A nanobody against a Bathyarchaeota DUF3194 protein

The starting design is a nanobody that lays its CDR3 loop along a beta strand of the target, a DUF3194 domain-containing protein from unclassified Candidatus Bathyarchaeota, with side chains reaching onto the neighbouring helices. The structures and binding effects described here may be plausible, but all are computed and none has been measured.

Target sequence: MEGSDVPRITADIMEEICEIAEKSARRFLLSKIPSNRLRDIDFSINVEGDIPLNVEMELKVTLTRTHAREVLSQVNLEELIDEALKRAFTAVESYLRDRRLGYSL

Starting nanobody: QVQLQESGGGLVQAGGSLRLSCAASERLSNFNSVGWFRQGPGKEREFAAAIYWSGGRTYYADSVKGRFTISRDNDKNTVYLQMNSLKPDDTAVYYCAAIDIFSYTPGRRPSFFDYWGQGTQVTVSS

Residues are numbered sequentially along each chain, not by an antibody scheme. The nanobody's Phe102 and Tyr104 pair backbone to backbone with the target's Leu63 and Val61, much as an extra strand would. Phe102 also rests against the target's Arg65 and Ala68, and Tyr104 against Leu77, Glu78 and Ile81. Ser103 hydrogen bonds to the target's Thr62, Thr105 to the backbone of Leu59, and Pro106 leans on Ile81.

Further along the loop, Arg109 meets the target's Ser44 and Glu58, Phe112 covers Asp42, Glu58 and Lys60, and Asp114 forms a salt bridge with that lysine. From CDR2, Arg57 pairs with the target's Glu78. Each trial makes its replacements in the incumbent, the best design so far, and is judged against it.

The first trial is Phe102Met/Tyr104Leu, and computed binding goes down sharply. The nanobody no longer settles into a reliable pose, so there are no new contacts to read. Both residues that pair with the target's Leu63 and Val61 have lost their aromatic rings. Changing their packing together may unsettle that stretch of the loop, but neither replacement can be blamed alone.

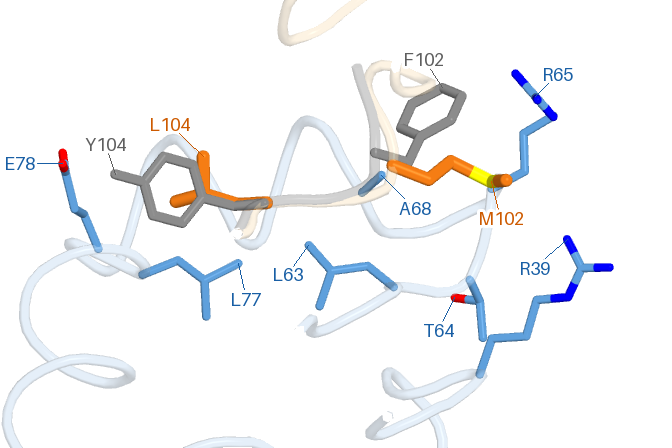
Phe102Met/Tyr104Leu near the target's Leu63, Arg65, Ala68, Leu77 and Glu78, with old side chains in gray, new ones in orange and target residues in blue. These views use one predicted model apiece and draw its polar contacts as dashes; the text follows the consensus of the predictions, so the two can differ.

With Thr105Gln, the modelled interaction gets much weaker, again without a dependable pose. The threonine hydrogen bonds to the backbone of the target's Leu59 while lying against Lys60. Glutamine can make hydrogen bonds too, but its polar group sits at the end of a longer, more flexible chain. The likely reading is that a site so close to the strand suits a compact residue.

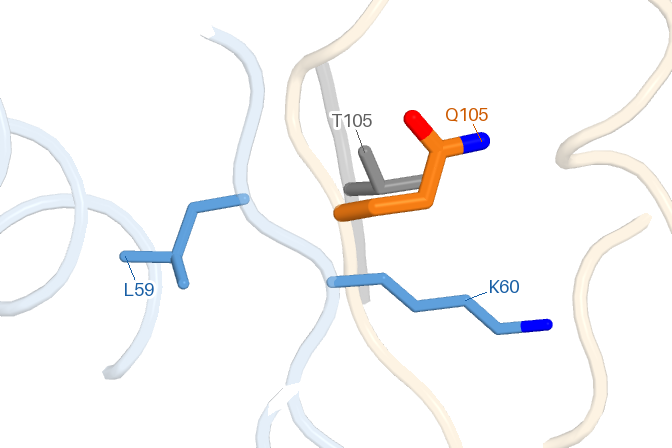
Thr105Gln beside the target's Leu59 and Lys60.

Arg108Ser leaves computed binding about where it was. The arginine only grazes the target's Glu58, and the serine makes a backbone hydrogen bond to the same residue. A positive charge near a glutamate might look useful, but this one forms no salt bridge and appears to contribute little. The incumbent keeps its arginine.

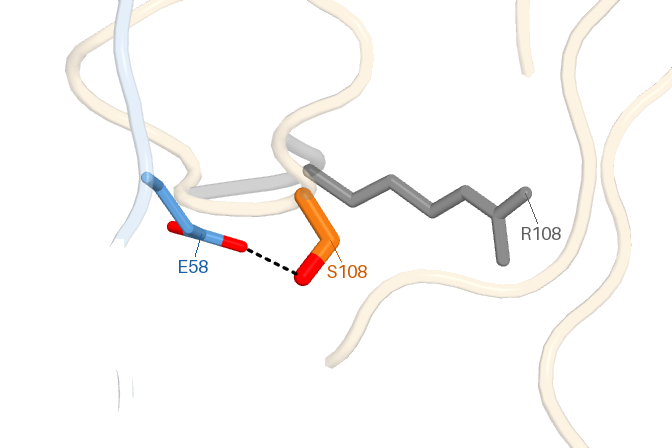
Arg108Ser next to the target's Glu58.

Next is Phe112Ala, which makes the modelled interaction weaker. Alanine keeps the backbone hydrogen bond to the target's Lys60 but gives up the ring's packing on Asp42, Glu58 and Lys60. Elsewhere, the nanobody's Arg57 loses its salt bridge with Glu78. Charged residues have hydrocarbon stems that a nonpolar side chain can cover, and a methyl group is probably too small to do so.

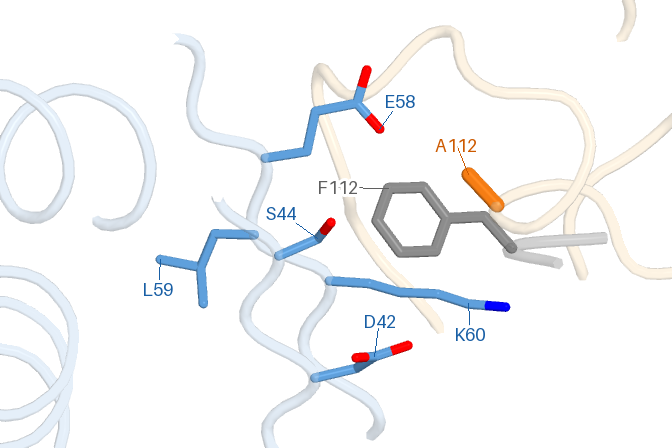
Phe112Ala with the target's Asp42, Ser44, Glu58, Leu59 and Lys60.

After Tyr104Ile, computed binding is essentially unchanged. Isoleucine preserves both the backbone pairing with the target's Val61 and the packing on Leu77, Glu78 and Ile81. The nanobody's Ser103 picks up contact with Lys60, and Phe112 with Leu59, to no net benefit. This largely nonpolar patch on the helix apparently does not require a ring or a hydroxyl. The starting design remains the incumbent.

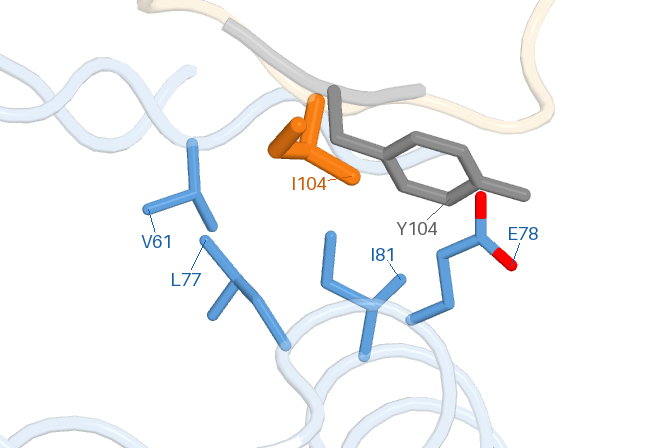
Tyr104Ile among the target's Val61, Leu77, Glu78 and Ile81.

The following trial, Gly55Ser/Phe102Leu, makes the modelled interaction stronger. Position 55, in CDR2, has no lasting contact with the target before or after. Leu102 retains the backbone bond to the target's Leu63 and the packing on Arg65, though it no longer reaches Ala68. Around it, Ser103 gains Lys60, Phe112 gains Leu59, and Tyr104 trades Ile81 for Leu72, while Arg57 lets go of Glu78.

The smaller leucine may allow the loop to sit more comfortably, or the serine may steady CDR2, and the trial cannot separate the two. Both are carried forward in the new incumbent.

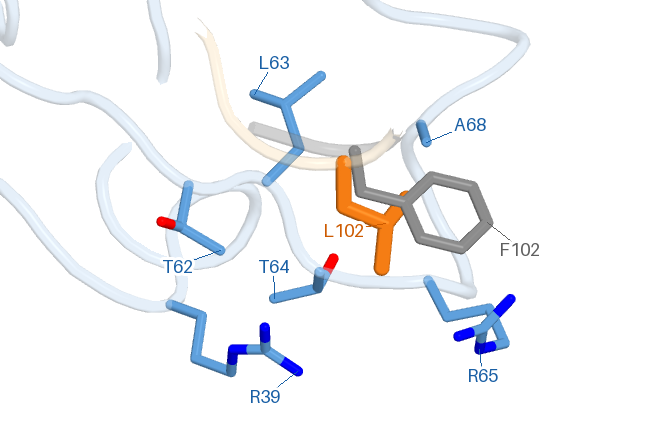
Phe102Leu near the target's Thr62, Leu63, Thr64, Arg65 and Ala68.

Computed binding goes down steeply with Thr105Val/Phe112Trp, and no convincing pose emerges. Valine has threonine's shape but lacks the hydroxyl to bond with the backbone of the target's Leu59. Tryptophan puts a larger ring where phenylalanine already spans Asp42, Ser44, Glu58, Leu59 and Lys60. A missing hydrogen bond, crowding, or both could be responsible.

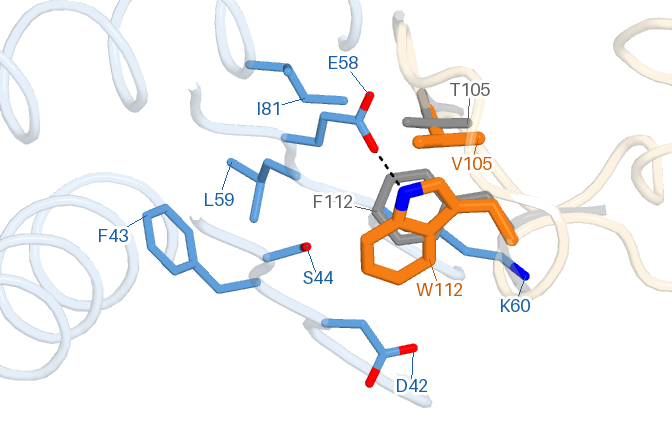
Thr105Val/Phe112Trp with the target's Asp42, Ser44, Glu58, Leu59, Lys60 and Ile81.

Ser54Tyr/Phe112Leu has no appreciable effect on the modelled interaction. Leu112 keeps its backbone bond and packing with the target's Lys60 but leaves the rest of the phenylalanine's footprint uncovered. Position 54 exchanges a glancing contact with Glu78 for an equally faint one with Leu72. Meanwhile the nanobody's Ser55 and Arg57 both engage Glu78, and Tyr104 moves from Leu72 back to Ile81. Leucine may be bulky enough at 112, or the CDR2 contacts may offset a loss there. Neither replacement is kept.

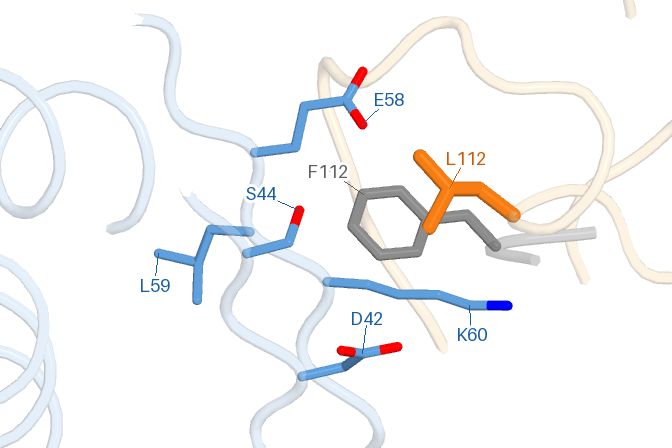
Phe112Leu over the target's Asp42, Ser44, Glu58, Leu59 and Lys60.

For Phe112Asp/Asp114Gln, the modelled interaction gets far weaker and the nanobody's placement becomes uncertain. Aspartate brings a negative charge to a position that faces the target's Asp42 and Glu58, while glutamine removes the charge that paired with Lys60. Repulsion, lost packing and a lost salt bridge are all reasonable suspects, though their shares are unknown.

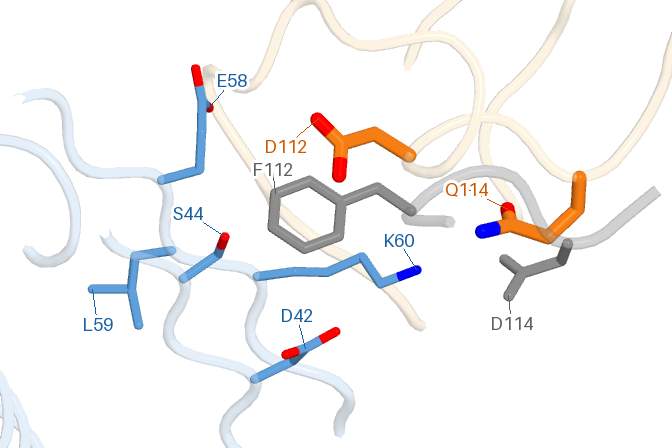
Phe112Asp/Asp114Gln near the target's Asp42, Ser44, Glu58, Leu59 and Lys60.

Tyr104Leu/Arg108Lys sends computed binding down. Leu104 still pairs with the target's Val61, and packs on Leu77, Glu78 and Ile81 where the incumbent's tyrosine touches Leu72 and Leu77. Lys108 holds the backbone bond to Glu58 that Arg108 makes in this incumbent, and Arg109 adds one of its own. These contacts do not explain the decline, particularly as isoleucine made the same packing without penalty. Leucine at 104 has now appeared in two designs with weaker predicted binding, but in neither was it the only change.

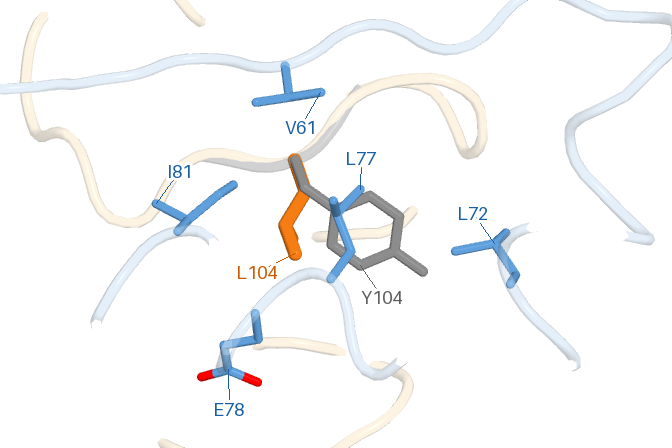
Tyr104Leu among the target's Val61, Leu72, Leu77, Glu78 and Ile81.

Then comes Ser54Asn/Thr105Trp, and computed binding goes down by a wide margin. No trustworthy pose is found. Ser54 only brushes the target's Glu78, whereas Thr105 sits directly against Leu59 and Lys60. Given the result with glutamine, the bulky tryptophan is the likelier cause, although the asparagine is not tested separately.

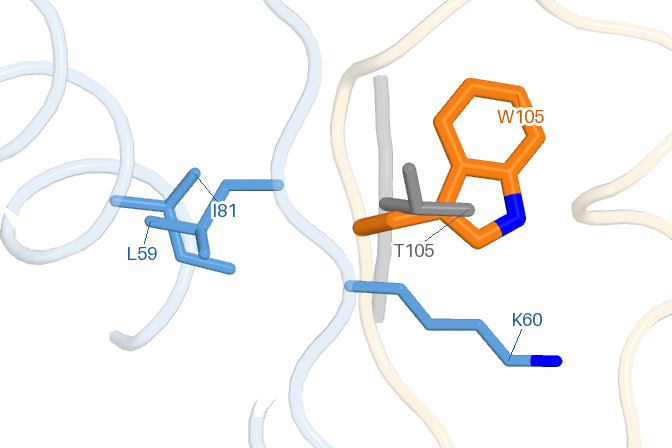
Thr105Trp beside the target's Leu59, Lys60 and Ile81.

With Ile99Val/Ile101Glu, computed binding goes up. Neither isoleucine has a steady contact with the target, and Val99 has none either, but Glu101 forms a salt bridge with the target's Arg65. CDR2 also becomes more involved: Tyr52 packs on Glu78, Ser55 hydrogen bonds to it, and Arg57 pairs with Asp82.

Placing a carboxylate within reach of an arginine is the most obvious explanation, though the valine could be helping by adjusting the base of CDR3. The pair joins the incumbent.

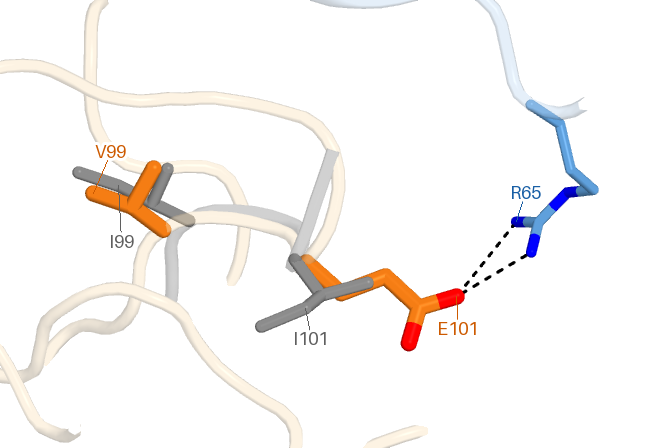
Ile99Val/Ile101Glu with the target's Arg65.

The modelled interaction gets stronger with Asn32Thr, a replacement in CDR1. Neither asparagine nor threonine stays in contact with the target, so the interface contacts offer no explanation. The beta-branched threonine might help support the binding loops from within the nanobody, but that is conjecture. This design becomes the incumbent.

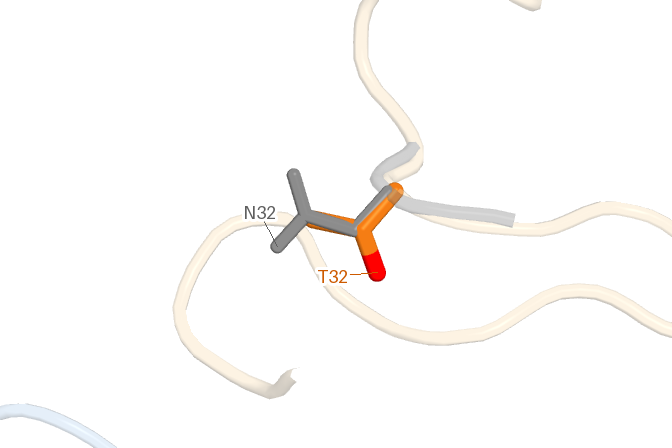
Asn32Thr, with no target residue near enough to be drawn.

Trp53Leu/Thr105Val makes the modelled interaction much weaker. This time there is a pose to inspect: Val105 still lies against the target's Lys60, but the hydrogen bond to the Leu59 backbone is gone. Position 53 has no steady target contact with either side chain. The lost bond is the visible cost, yet removing a large tryptophan could also reshape CDR2, so the valine need not account for the whole drop.

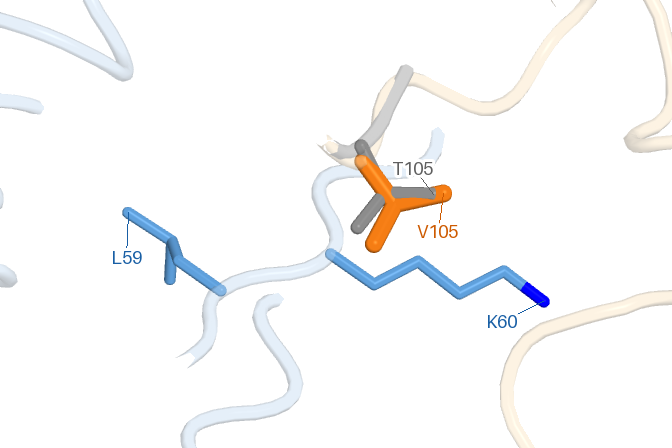
Thr105Val beside the target's Leu59 and Lys60.

Computed binding holds roughly level with Pro106Arg. The proline packs on the target's Ile81, while the arginine instead forms a salt bridge with Asp82 on the same helix. This looks like an even exchange of nonpolar contact and loop rigidity for a charge pair. The incumbent retains proline.

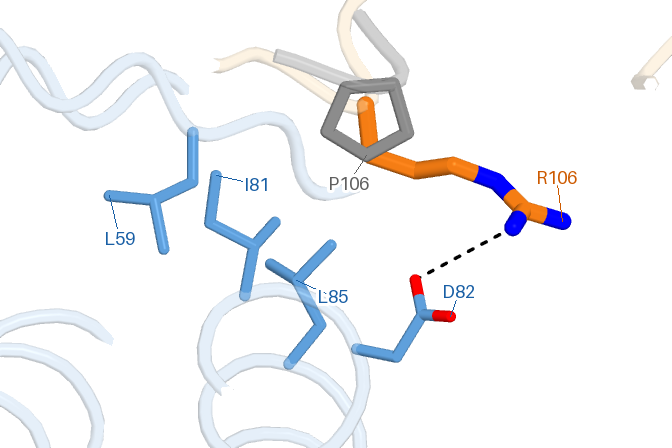
Pro106Arg near the target's Leu59, Ile81, Asp82 and Leu85.

Combining the two as Thr105Val/Pro106Arg leaves the modelled interaction much the same as the incumbent's. Val105 again keeps the packing on the target's Lys60 and loses the bond to Leu59. Now, however, Arg106 makes a backbone-to-backbone hydrogen bond with Leu59, and packs on Leu85 in place of the proline's Ile81.

Proline has no backbone NH to donate, and arginine does. That probably lets position 106 take over the threonine's job, which would explain why valine is tolerated here and not in the designs that retain proline. With no predicted gain, the pair is set aside.

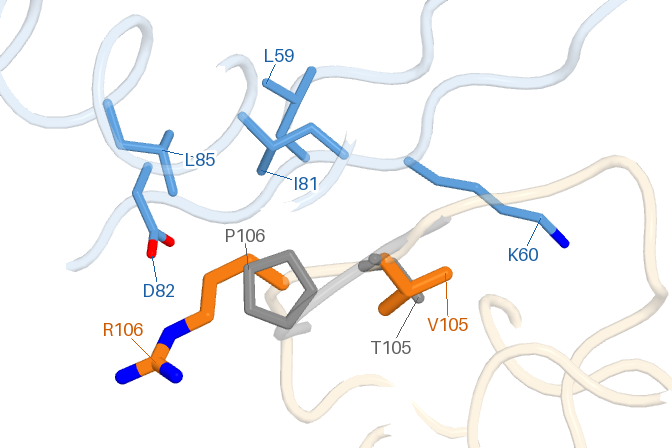
Thr105Val/Pro106Arg with the target's Leu59, Lys60, Ile81, Asp82 and Leu85.

Under Tyr52Lys, computed binding goes down. The tyrosine packs on the target's Glu78, whereas the lysine hardly reaches it despite the complementary charge. The nanobody's Ser55 also loses its hydrogen bond to Glu78, and Arg57 its salt bridges with Glu78 and Asp82. The ring seems to hold CDR2 against the helix in a way that a flexible lysine does not. Tyrosine stays.

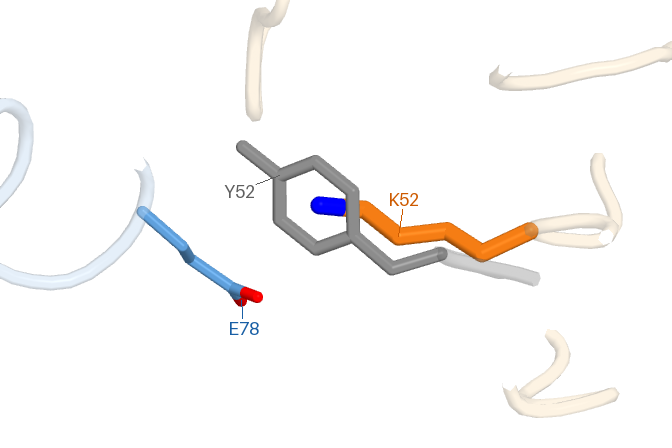
Tyr52Lys next to the target's Glu78.

The best design overall therefore carries Asn32Thr/Gly55Ser/Ile99Val/Ile101Glu/Phe102Leu. Its modelled interaction is far stronger than that of the starting design, and its interface is predicted with confidence.

Final nanobody: QVQLQESGGGLVQAGGSLRLSCAASERLSNFTSVGWFRQGPGKEREFAAAIYWSSGRTYYADSVKGRFTISRDNDKNTVYLQMNSLKPDDTAVYYCAAVDELSYTPGRRPSFFDYWGQGTQVTVSS

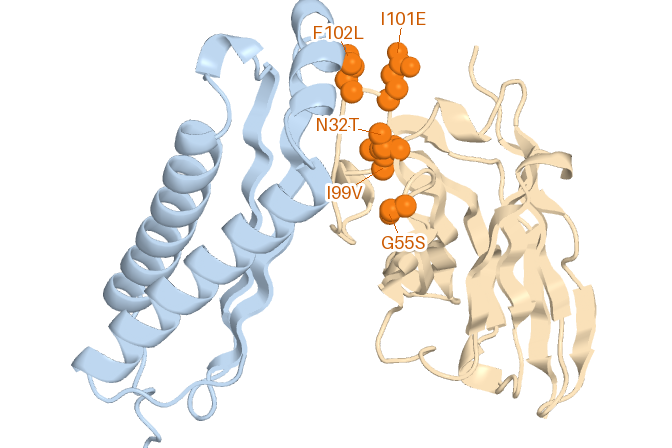
The whole final complex, with the target in pale blue, the nanobody in pale orange and the side chains that differ from the start as orange spheres.

For this target, the predictions favor a CDR3 that follows the strand from Leu59 to Leu63, with nanobody positions 102 and 104 pairing through their backbones and Ser103 bonding to Thr62. Leucine serves at 102, and tyrosine at 104, where isoleucine did about as well in the starting design. The target's Leu59 backbone appears to need a hydrogen-bond partner, either a compact threonine at 105 or, with valine there, the backbone of Arg106. Position 112 is best given a sizeable nonpolar side chain such as phenylalanine, resting on the target's Lys60.

Around that core, the favored design matches the target's charges: Glu101 with Arg65, Asp114 with Lys60, and Arg57 with Glu78 and Asp82, supported by Tyr52 and Ser55. Arg109 stays against Ser44 and Glu58, and threonine is preferred to asparagine at 32 although it lies off the interface. The predictions argue against long or bulky residues at 105, alanine at 112 and lysine at 52. Leucine at 104, tryptophan or aspartate at 112, and loss of the charge at 114 also warrant caution, though each was seen only alongside another replacement.